Redesigning a minibinder against a Streptomyces SMI1/KNR4 family protein

The starting design is a 76-residue minibinder that rests mainly its third helix against the target, an SMI1/KNR4 family protein from Streptomyces. Every structure and binding effect described here is computed rather than measured.

Target sequence, possibly a single domain: MDYSDFETLLEQVRSTHPFWFEGFEGWRASEGEIADVEANFRVVLPAAYRRFMTTVGGGGFGFLDIFPLGPRQGSVEDFQSVNGEPWWDANFVAFSPVGTGDLWGFMVENGVCLDQVTFLDHETRDVVSENQEFLEFLVSKALQP

Starting binder: SEEEEEIFKIIFEKILENLEDFGFDSDPEDAEKFLLKYRDFFIELAGKGISDEEIDQIAFLLALRYMRFIRRKRKQ

In silico complex, binder last:
Amino acid sequence: MDYSDFETLLEQVRSTHPFWFEGFEGWRASEGEIADVEANFRVVLPAAYRRFMTTVGGGGFGFLDIFPLGPRQGSVEDFQSVNGEPWWDANFVAFSPVGTGDLWGFMVENGVCLDQVTFLDHETRDVVSENQEFLEFLVSKALQP
Amino acid sequence: SEEEEEIFKIIFEKILENLEDFGFDSDPEDAEKFLLKYRDFFIELAGKGISDEEIDQIAFLLALRYMRFIRRKRKQ
Repeated sequence: MDYSDFETLLEQVRSTHPFWFEGFEGWRASEGEIADVEANFRVVLPAAYRRFMTTVGGGGFGFLDIFPLGPRQGSVEDFQSVNGEPWWDANFVAFSPVGTGDLWGFMVENGVCLDQVTFLDHETRDVVSENQEFLEFLVSKALQP
Repeated sequence: SEEEEEIFKIIFEKILENLEDFGFDSDPEDAEKFLLKYRDFFIELAGKGISDEEIDQIAFLLALRYMRFIRRKRKQ
């Protein structure tokens, strides 16, 4: 889906269901923070994810929780602390907690994040594709119950 | 008001139902404390006349937020 179409839909959903975004922090990333994260983790993040993080930001985004890219006042977890754990799999970067300890994220191949969102089971480390790219995933999981 | 407390109790009971449906072992007193930060929001909703569907959606959303909050606490 086109990012401008996503923005139009997001505006409609926020107008129709303001309580879904009650308390949404909107912790935006700067371009510098994006570059630092990509360098530190040696990855190229998906283009739509980078654009979302700079224009909308992390926090309680509808029915999802999106990690801010780094620590923020009031944040519980952030992209850097979660993906920086010593035992973390270098082939996966997480952007959102499921709520069970499991994670949604992007698989990484040769330093490049795949565009499809992947579920990671935190106990087994098994991965399952959600068969949706980032914006479509947000529409299906954040912008509806 | 009594109407405001009624809505709070309805939403709280539905949150506990959602947590049970997720298989999440919760402490009801702790969940109630978490919900107190949304009290002003519930007062606003009571004044507007809230539908059963909206109540269900709010309860589902807050159960998700509570589970995510507690996961952090338990990790510490």

Along that helix, binder Q57, I58, F60 and L61 meet a largely aromatic patch formed by target F19, W20, F63 and P145. Binder R65 and R68 hydrogen-bond to the target's backbone, while R71 and R72 lie against target G101 and V76, respectively. From the second helix, binder F41 reaches target F19 and E22. Each variant is made from, and compared with, the current lead, which is initially this design.

1. Problem: Does M67Y make this a better binder? Solution: No, it is predicted to make a far worse one. Binder M67, in the third helix, only grazes target G99, and with tyrosine the complex cannot be modelled reliably. A rigid ring may be too bulky beside that loop.

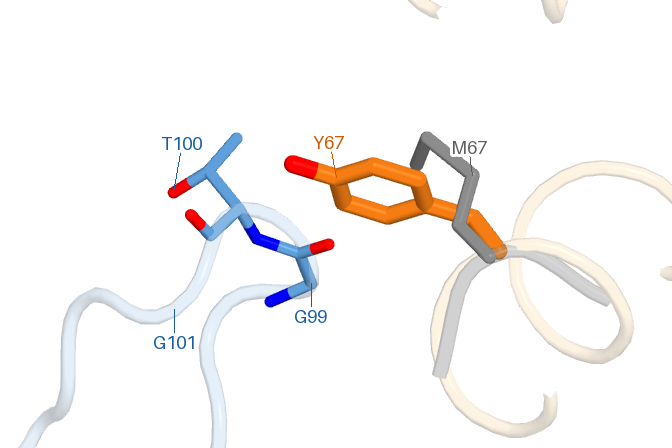
M67Y overlaid on the earlier pose near target G99, T100 and G101, with the old side chain gray, the new one orange and target residues blue. Throughout, dashed lines are the polar contacts of just the one model drawn; the discussion ignores those that don't recur across predictions.

2. Problem: What verdict would you give Q57N with I58K? Solution: Unfavourable; predicted binding drops sharply. In the current lead, binder Q57 rests on target P145 and binder I58 on target F19, but the variant has no dependable placement. Putting a charge against an aromatic patch is plausibly costly, although the two replacements cannot be judged separately.

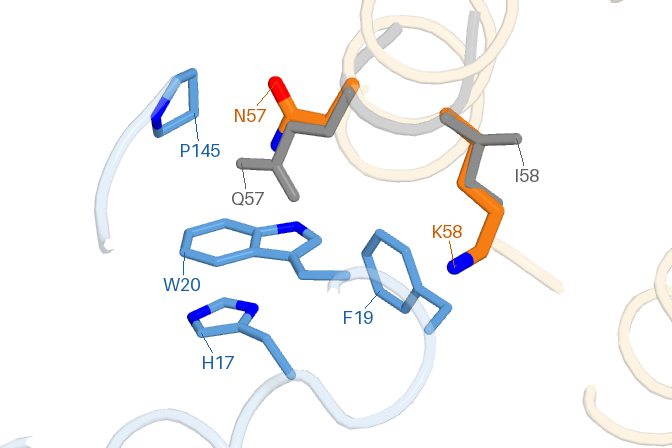
Q57N and I58K overlaid on the earlier pose, with target H17, F19, W20 and P145.

3. Problem: How does R65E affect the thermodynamic favourability of binding? Solution: It is computed to go far down. Binder R65 hydrogen-bonds to the backbone of target W20 and E22, and no convincing complex emerges with glutamate. Arginine can donate hydrogen bonds to backbone carbonyls, whereas the shorter, negative glutamate cannot, which may explain the loss.

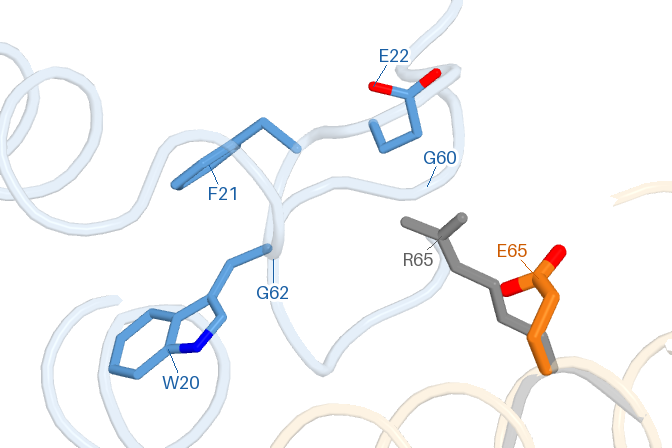
R65E overlaid on the earlier pose, with target W20, F21 and E22.

4. Problem: Is the R72M variant predicted to bind more strongly? Solution: No, it appears to bind much more weakly. Binder R72 lies against target V76, and the variant's position on the target is uncertain. Methionine should suit a valine neighbour, so packing alone does not explain this. Arginine's charge may matter near the acidic target E77.

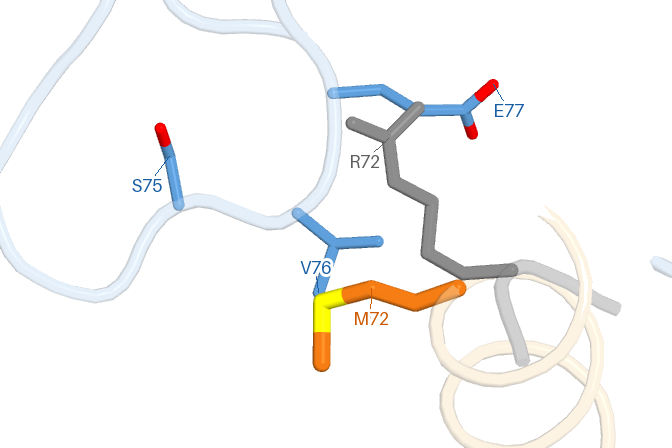
R72M overlaid on the earlier pose, with target S75, V76 and E77.

5. Problem: Does R71Y improve the binder? Solution: Yes, the predicted gain is large. Late in the third helix, binder R71 contacts target G101, whereas tyrosine covers both T100 and G101. A flat ring probably fits well over this loop, where glycine leaves the backbone accessible. Although binder R68 loses its contact with target D65, this variant becomes the current lead.

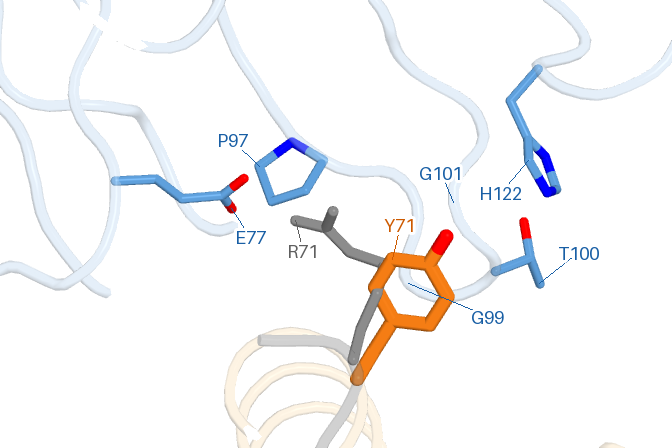
R71Y, shown with target G99, T100, G101 and nearby residues.

6. Problem: What is the verdict on R68F? Solution: Unfavourable; modelled binding falls steeply. Binder R68 hydrogen-bonds to the backbone of target F63 and V98 and touches target L64. Phenylalanine instead lies against target D65, P97, V98 and G99. Binder K75 gains packing with target E77, but binder Y71 loses target T100 and G101. The new contacts apparently cannot make up for the lost hydrogen bonds and tyrosine packing.

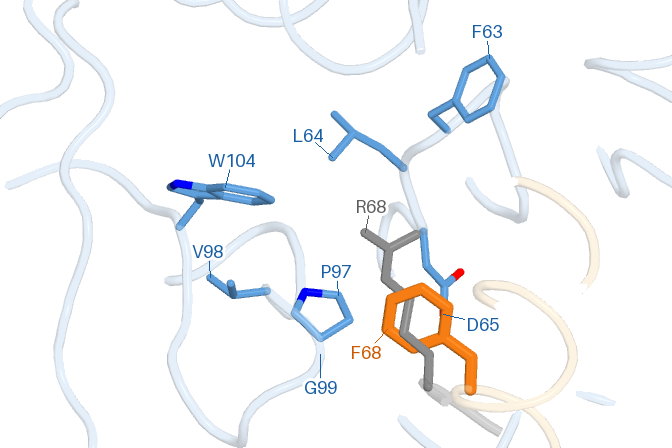
R68F, shown with target F63, L64, D65, P97, V98 and G99.

7. Problem: What does R65N do to the favourability of binding? Solution: It is predicted to fall a long way. No trustworthy bound arrangement is found once binder R65 and its bonds to the backbone of target W20 and E22 are gone. Asparagine is neutral and can donate hydrogen bonds, so this result and R65E together suggest a need for arginine's reach or positive charge.

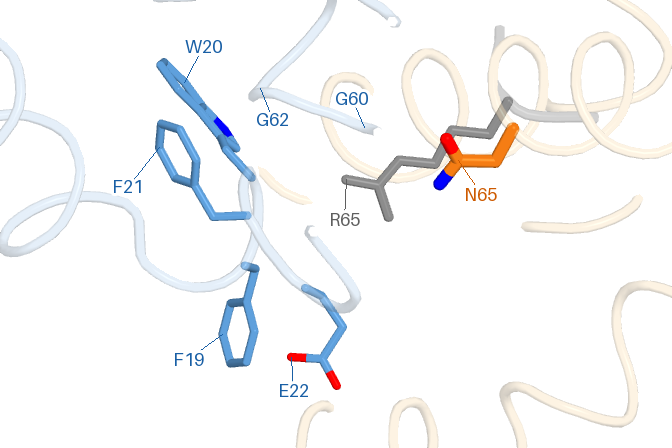
R65N, shown with target F19, W20, F21 and E22.

8. Problem: Is the F41W variant expected to bind more strongly? Solution: No, it appears comparable. Binder F41 touches target F19 and E22, while tryptophan keeps only E22. Meanwhile, binder E44 picks up target F19, and binder E54 hydrogen-bonds to target H17. These shifts may cancel out, and the current lead keeps F41.

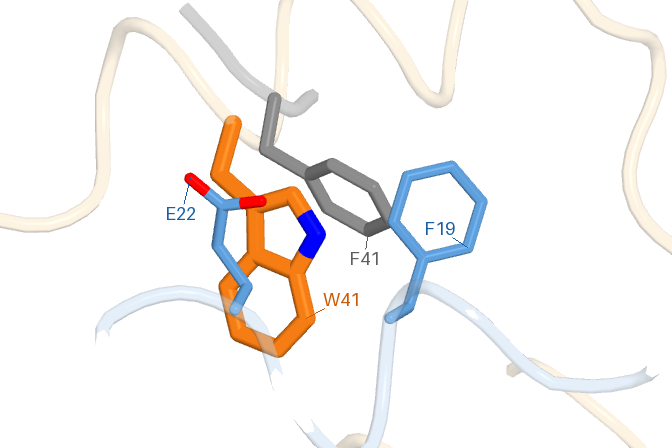
F41W, shown with target F19 and E22.

9. Problem: Do Y38F and Y71L together make a better binder? Solution: No, a much worse one is predicted. Binder position 38, in the second helix, has no persistent target contact with either residue. Leucine at 71 merely brushes target G99 and T100, where tyrosine covers T100 and G101. Binder R68 trades target L64 for G99, binder L64 loses target F63, and binder K75 loses its salt bridge to target E77. Removing the ring at 71 is the likelier cause, though it is not isolated.

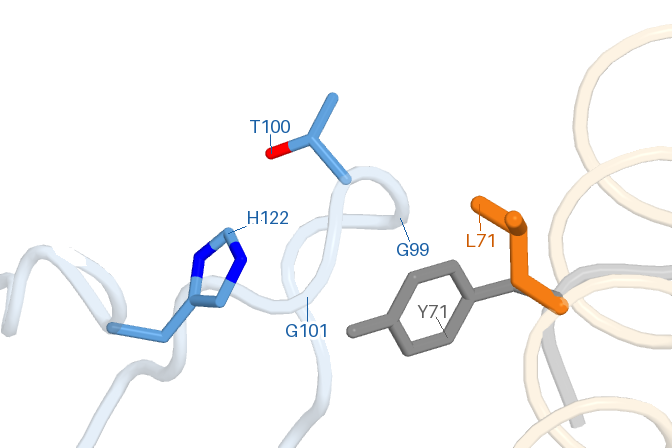
Y71L, shown with target G99, T100, G101 and H122.

10. Problem: How would you judge R68T? Solution: Unfavourable; computed binding goes far down. Threonine touches target D65 but lacks arginine's bonds to the backbone of target F63 and V98, and binder Y71 loses target T100. Its hydroxyl is probably too close to the helix to reach those backbone groups.

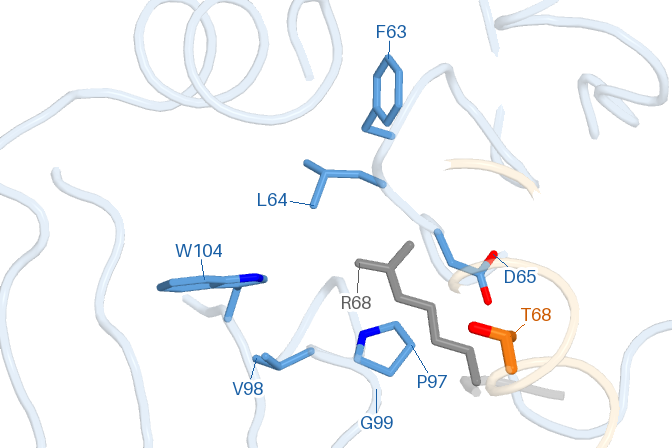
R68T, shown with target F63, L64, D65 and V98.

11. Problem: How is the favourability of binding affected by L62H? Solution: It goes down in the prediction. Neither residue at this third-helix position keeps contact with the target, so the interface offers no explanation. The more polar histidine might disturb the binder's own packing.

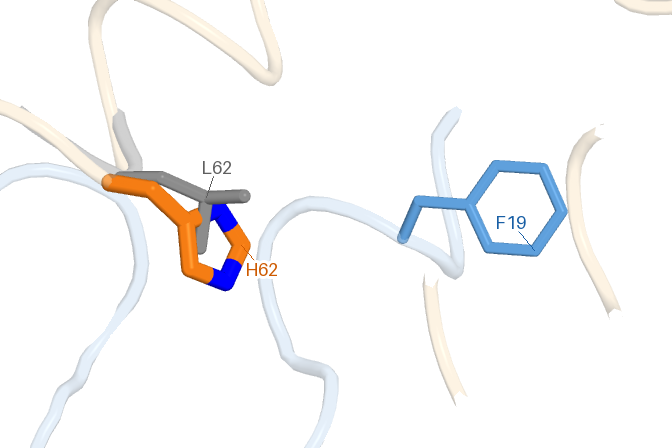
L62H, shown with target F19.

12. Problem: Is the variant with R68H and K75R predicted to bind more strongly? Solution: No, it appears far weaker. Histidine meets target D65 and P97 without arginine's backbone hydrogen bonds. Near the binder's end, R75 keeps lysine's salt bridge to target E77, packs against that residue and adds a bridge to target E85, while binder Q76 reaches target V76. Given R68F and R68T, the loss of R68 probably outweighs these additions.

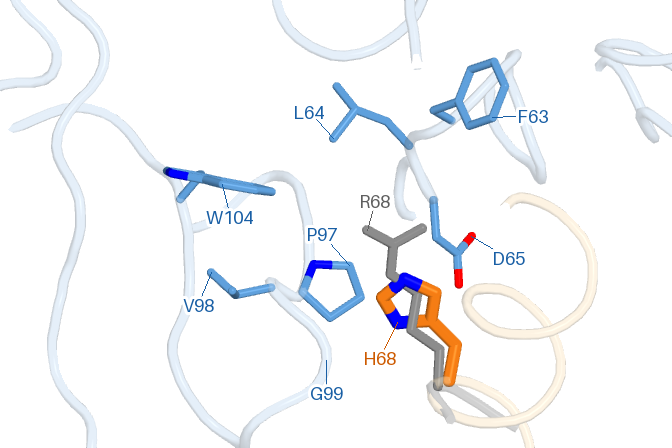
R68H, shown with target F63, D65, P97 and V98.

13. Problem: Does pairing I58V with L61N give a better binder? Solution: No, it is modelled as far worse. Binder I58 sits on target F19 and binder L61 on target W20 and F63, and the variant cannot be placed with confidence. Shrinking one hydrophobic side chain and making the other polar probably leaves these rings poorly covered, but either replacement could be responsible.

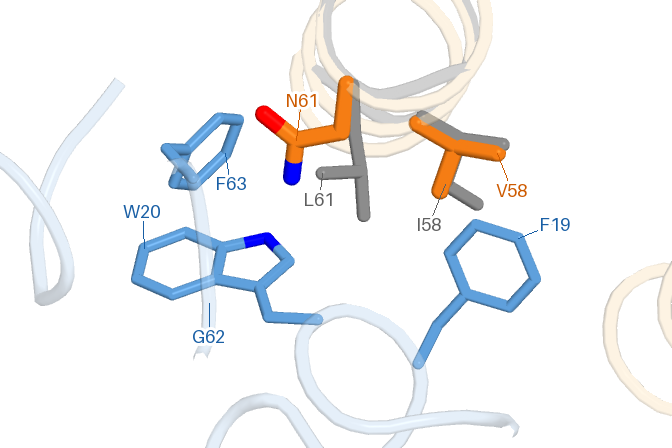
I58V and L61N overlaid on the earlier pose, with target F19, W20 and F63.

14. Problem: What verdict does K48A earn? Solution: Favourable; predicted binding goes up. Binder K48, in the second helix, has no lasting target contact, but alanine settles against target F19. Binder E44 also reaches F19, and binder Q57 hydrogen-bonds to target W20, although binder R65 loses its bond to the W20 backbone. Trimming a long, charged side chain may let the helix fit more closely around F19. K48A joins R71Y in the current lead.

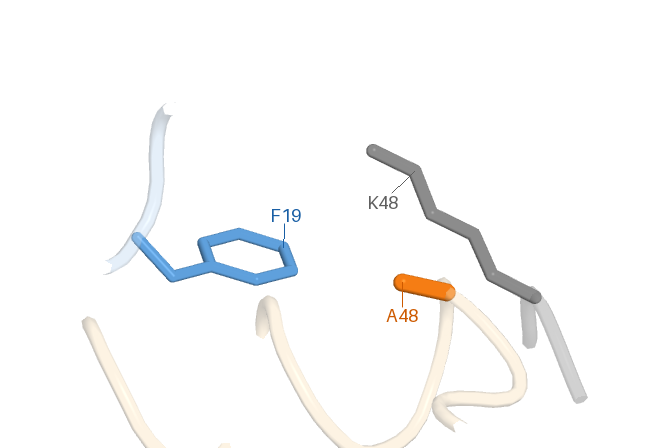
K48A, shown with target F19.

15. Problem: How does R65F change the favourability of binding? Solution: It is computed to drop greatly. In the current lead, binder R65 still hydrogen-bonds to the backbone of target E22, and phenylalanine yields no reliable complex. Acidic, small polar and aromatic replacements have all fared badly here, which points to arginine's combination of length, charge and hydrogen-bond donors.

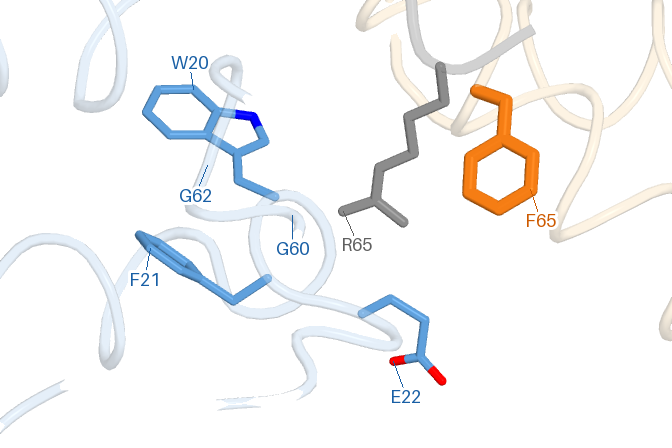
R65F overlaid on the earlier pose, with target W20, F21 and E22.

16. Problem: Is the variant with Q57A and K75R predicted to bind more strongly? Solution: Yes, it appears to. Alanine gives up glutamine's hydrogen bond to target W20 but still rests on W20 and P145, and binder E54 now hydrogen-bonds to target H17 and W20. Binder R75 forms a salt bridge with target E77, which lysine scarcely reaches in the current lead. Alanine may make room for E54 while arginine improves the charge pairing, but their shares are unknown. Both are carried forward.

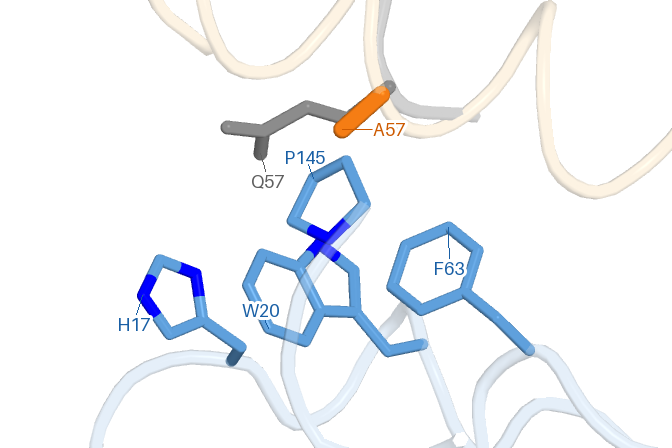
Q57A, shown with target H17, W20, F63 and P145.

17. Problem: Does M67Q make the design a better binder? Solution: No, a worse one is predicted. Binder M67 now lies against target G99, and so does glutamine, so the contacts do not account for the difference. Together with M67Y, this suggests a preference for a flexible, nonpolar side chain.

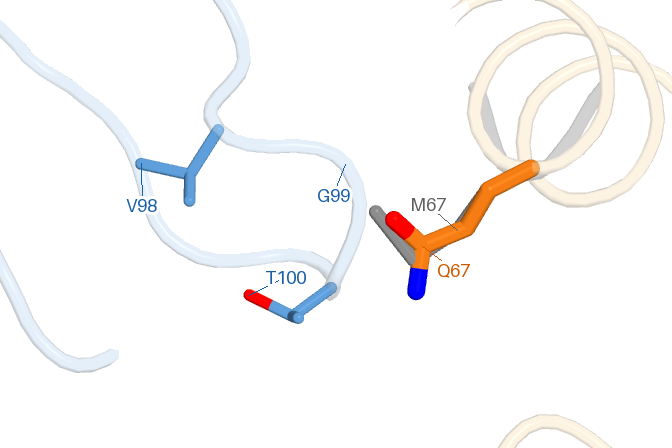
M67Q, shown with target V98, G99 and T100.

18. Problem: What verdict would you give L45M? Solution: Unfavourable; expected binding goes down. Both residues touch target F19 from the second helix, but with methionine, binder E44 and A48 lose their contacts with that ring. Binder E44 also ceases to sit near the like-charged target E22, apparently without enough benefit. Branched leucine may better support the packing around F19.

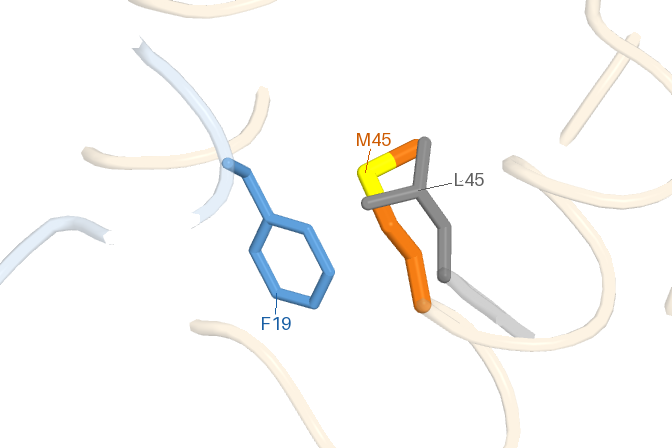
L45M, shown with target F19.

The best design overall carries K48A, Q57A, R71Y and K75R. It is predicted to bind far better than the start, and its interface is modelled with confidence.

Final binder: SEEEEEIFKIIFEKILENLEDFGFDSDPEDAEKFLLKYRDFFIELAGAGISDEEIDAIAFLLALRYMRFIYRKRRQ

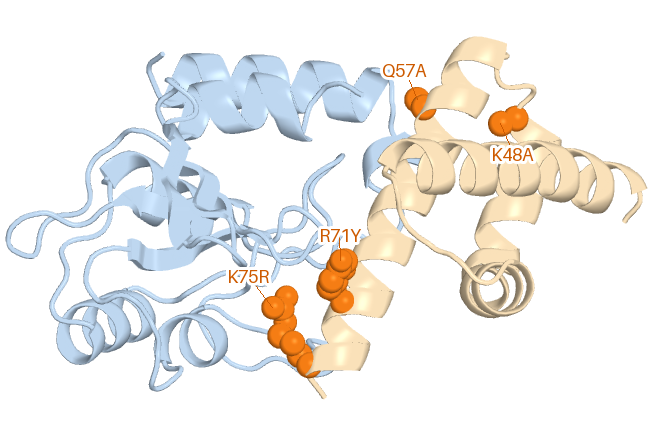
The whole final complex, with the target pale blue, the binder pale orange and side chains that differ from the start as orange spheres.

The predictions favour a close, mostly nonpolar cover for the target's aromatic patch. Binder F41, L45, A48, I50 and I58 surround target F19, while binder A57, F60, L61 and L64 spread over target W20, F63 and P145. At the edge, binder E54 hydrogen-bonds to target H17 and W20. Alanine suits position 48 and, at least alongside R75, position 57. Tryptophan is tolerated at 41 without gain.

They also favour arginine at binder positions 65 and 68, bonding to the target backbone at E22 and at F63, P97 and V98, respectively. The target loop from G99 to G101 is best served by methionine at 67 and tyrosine at 71. Beyond it, positive side chains meet acidic ones: binder R72 pairs with target D65 and E77, and binder R75 with E77.

On this computed evidence, avoid replacing binder R65, R68 or R72, even when a substitute offers new contacts. Keep leucine at 45 and 62, and avoid tyrosine or glutamine at 67. Charged or polar residues at 58 and 61, and leucine at 71, also look risky, although they appear only in paired replacements.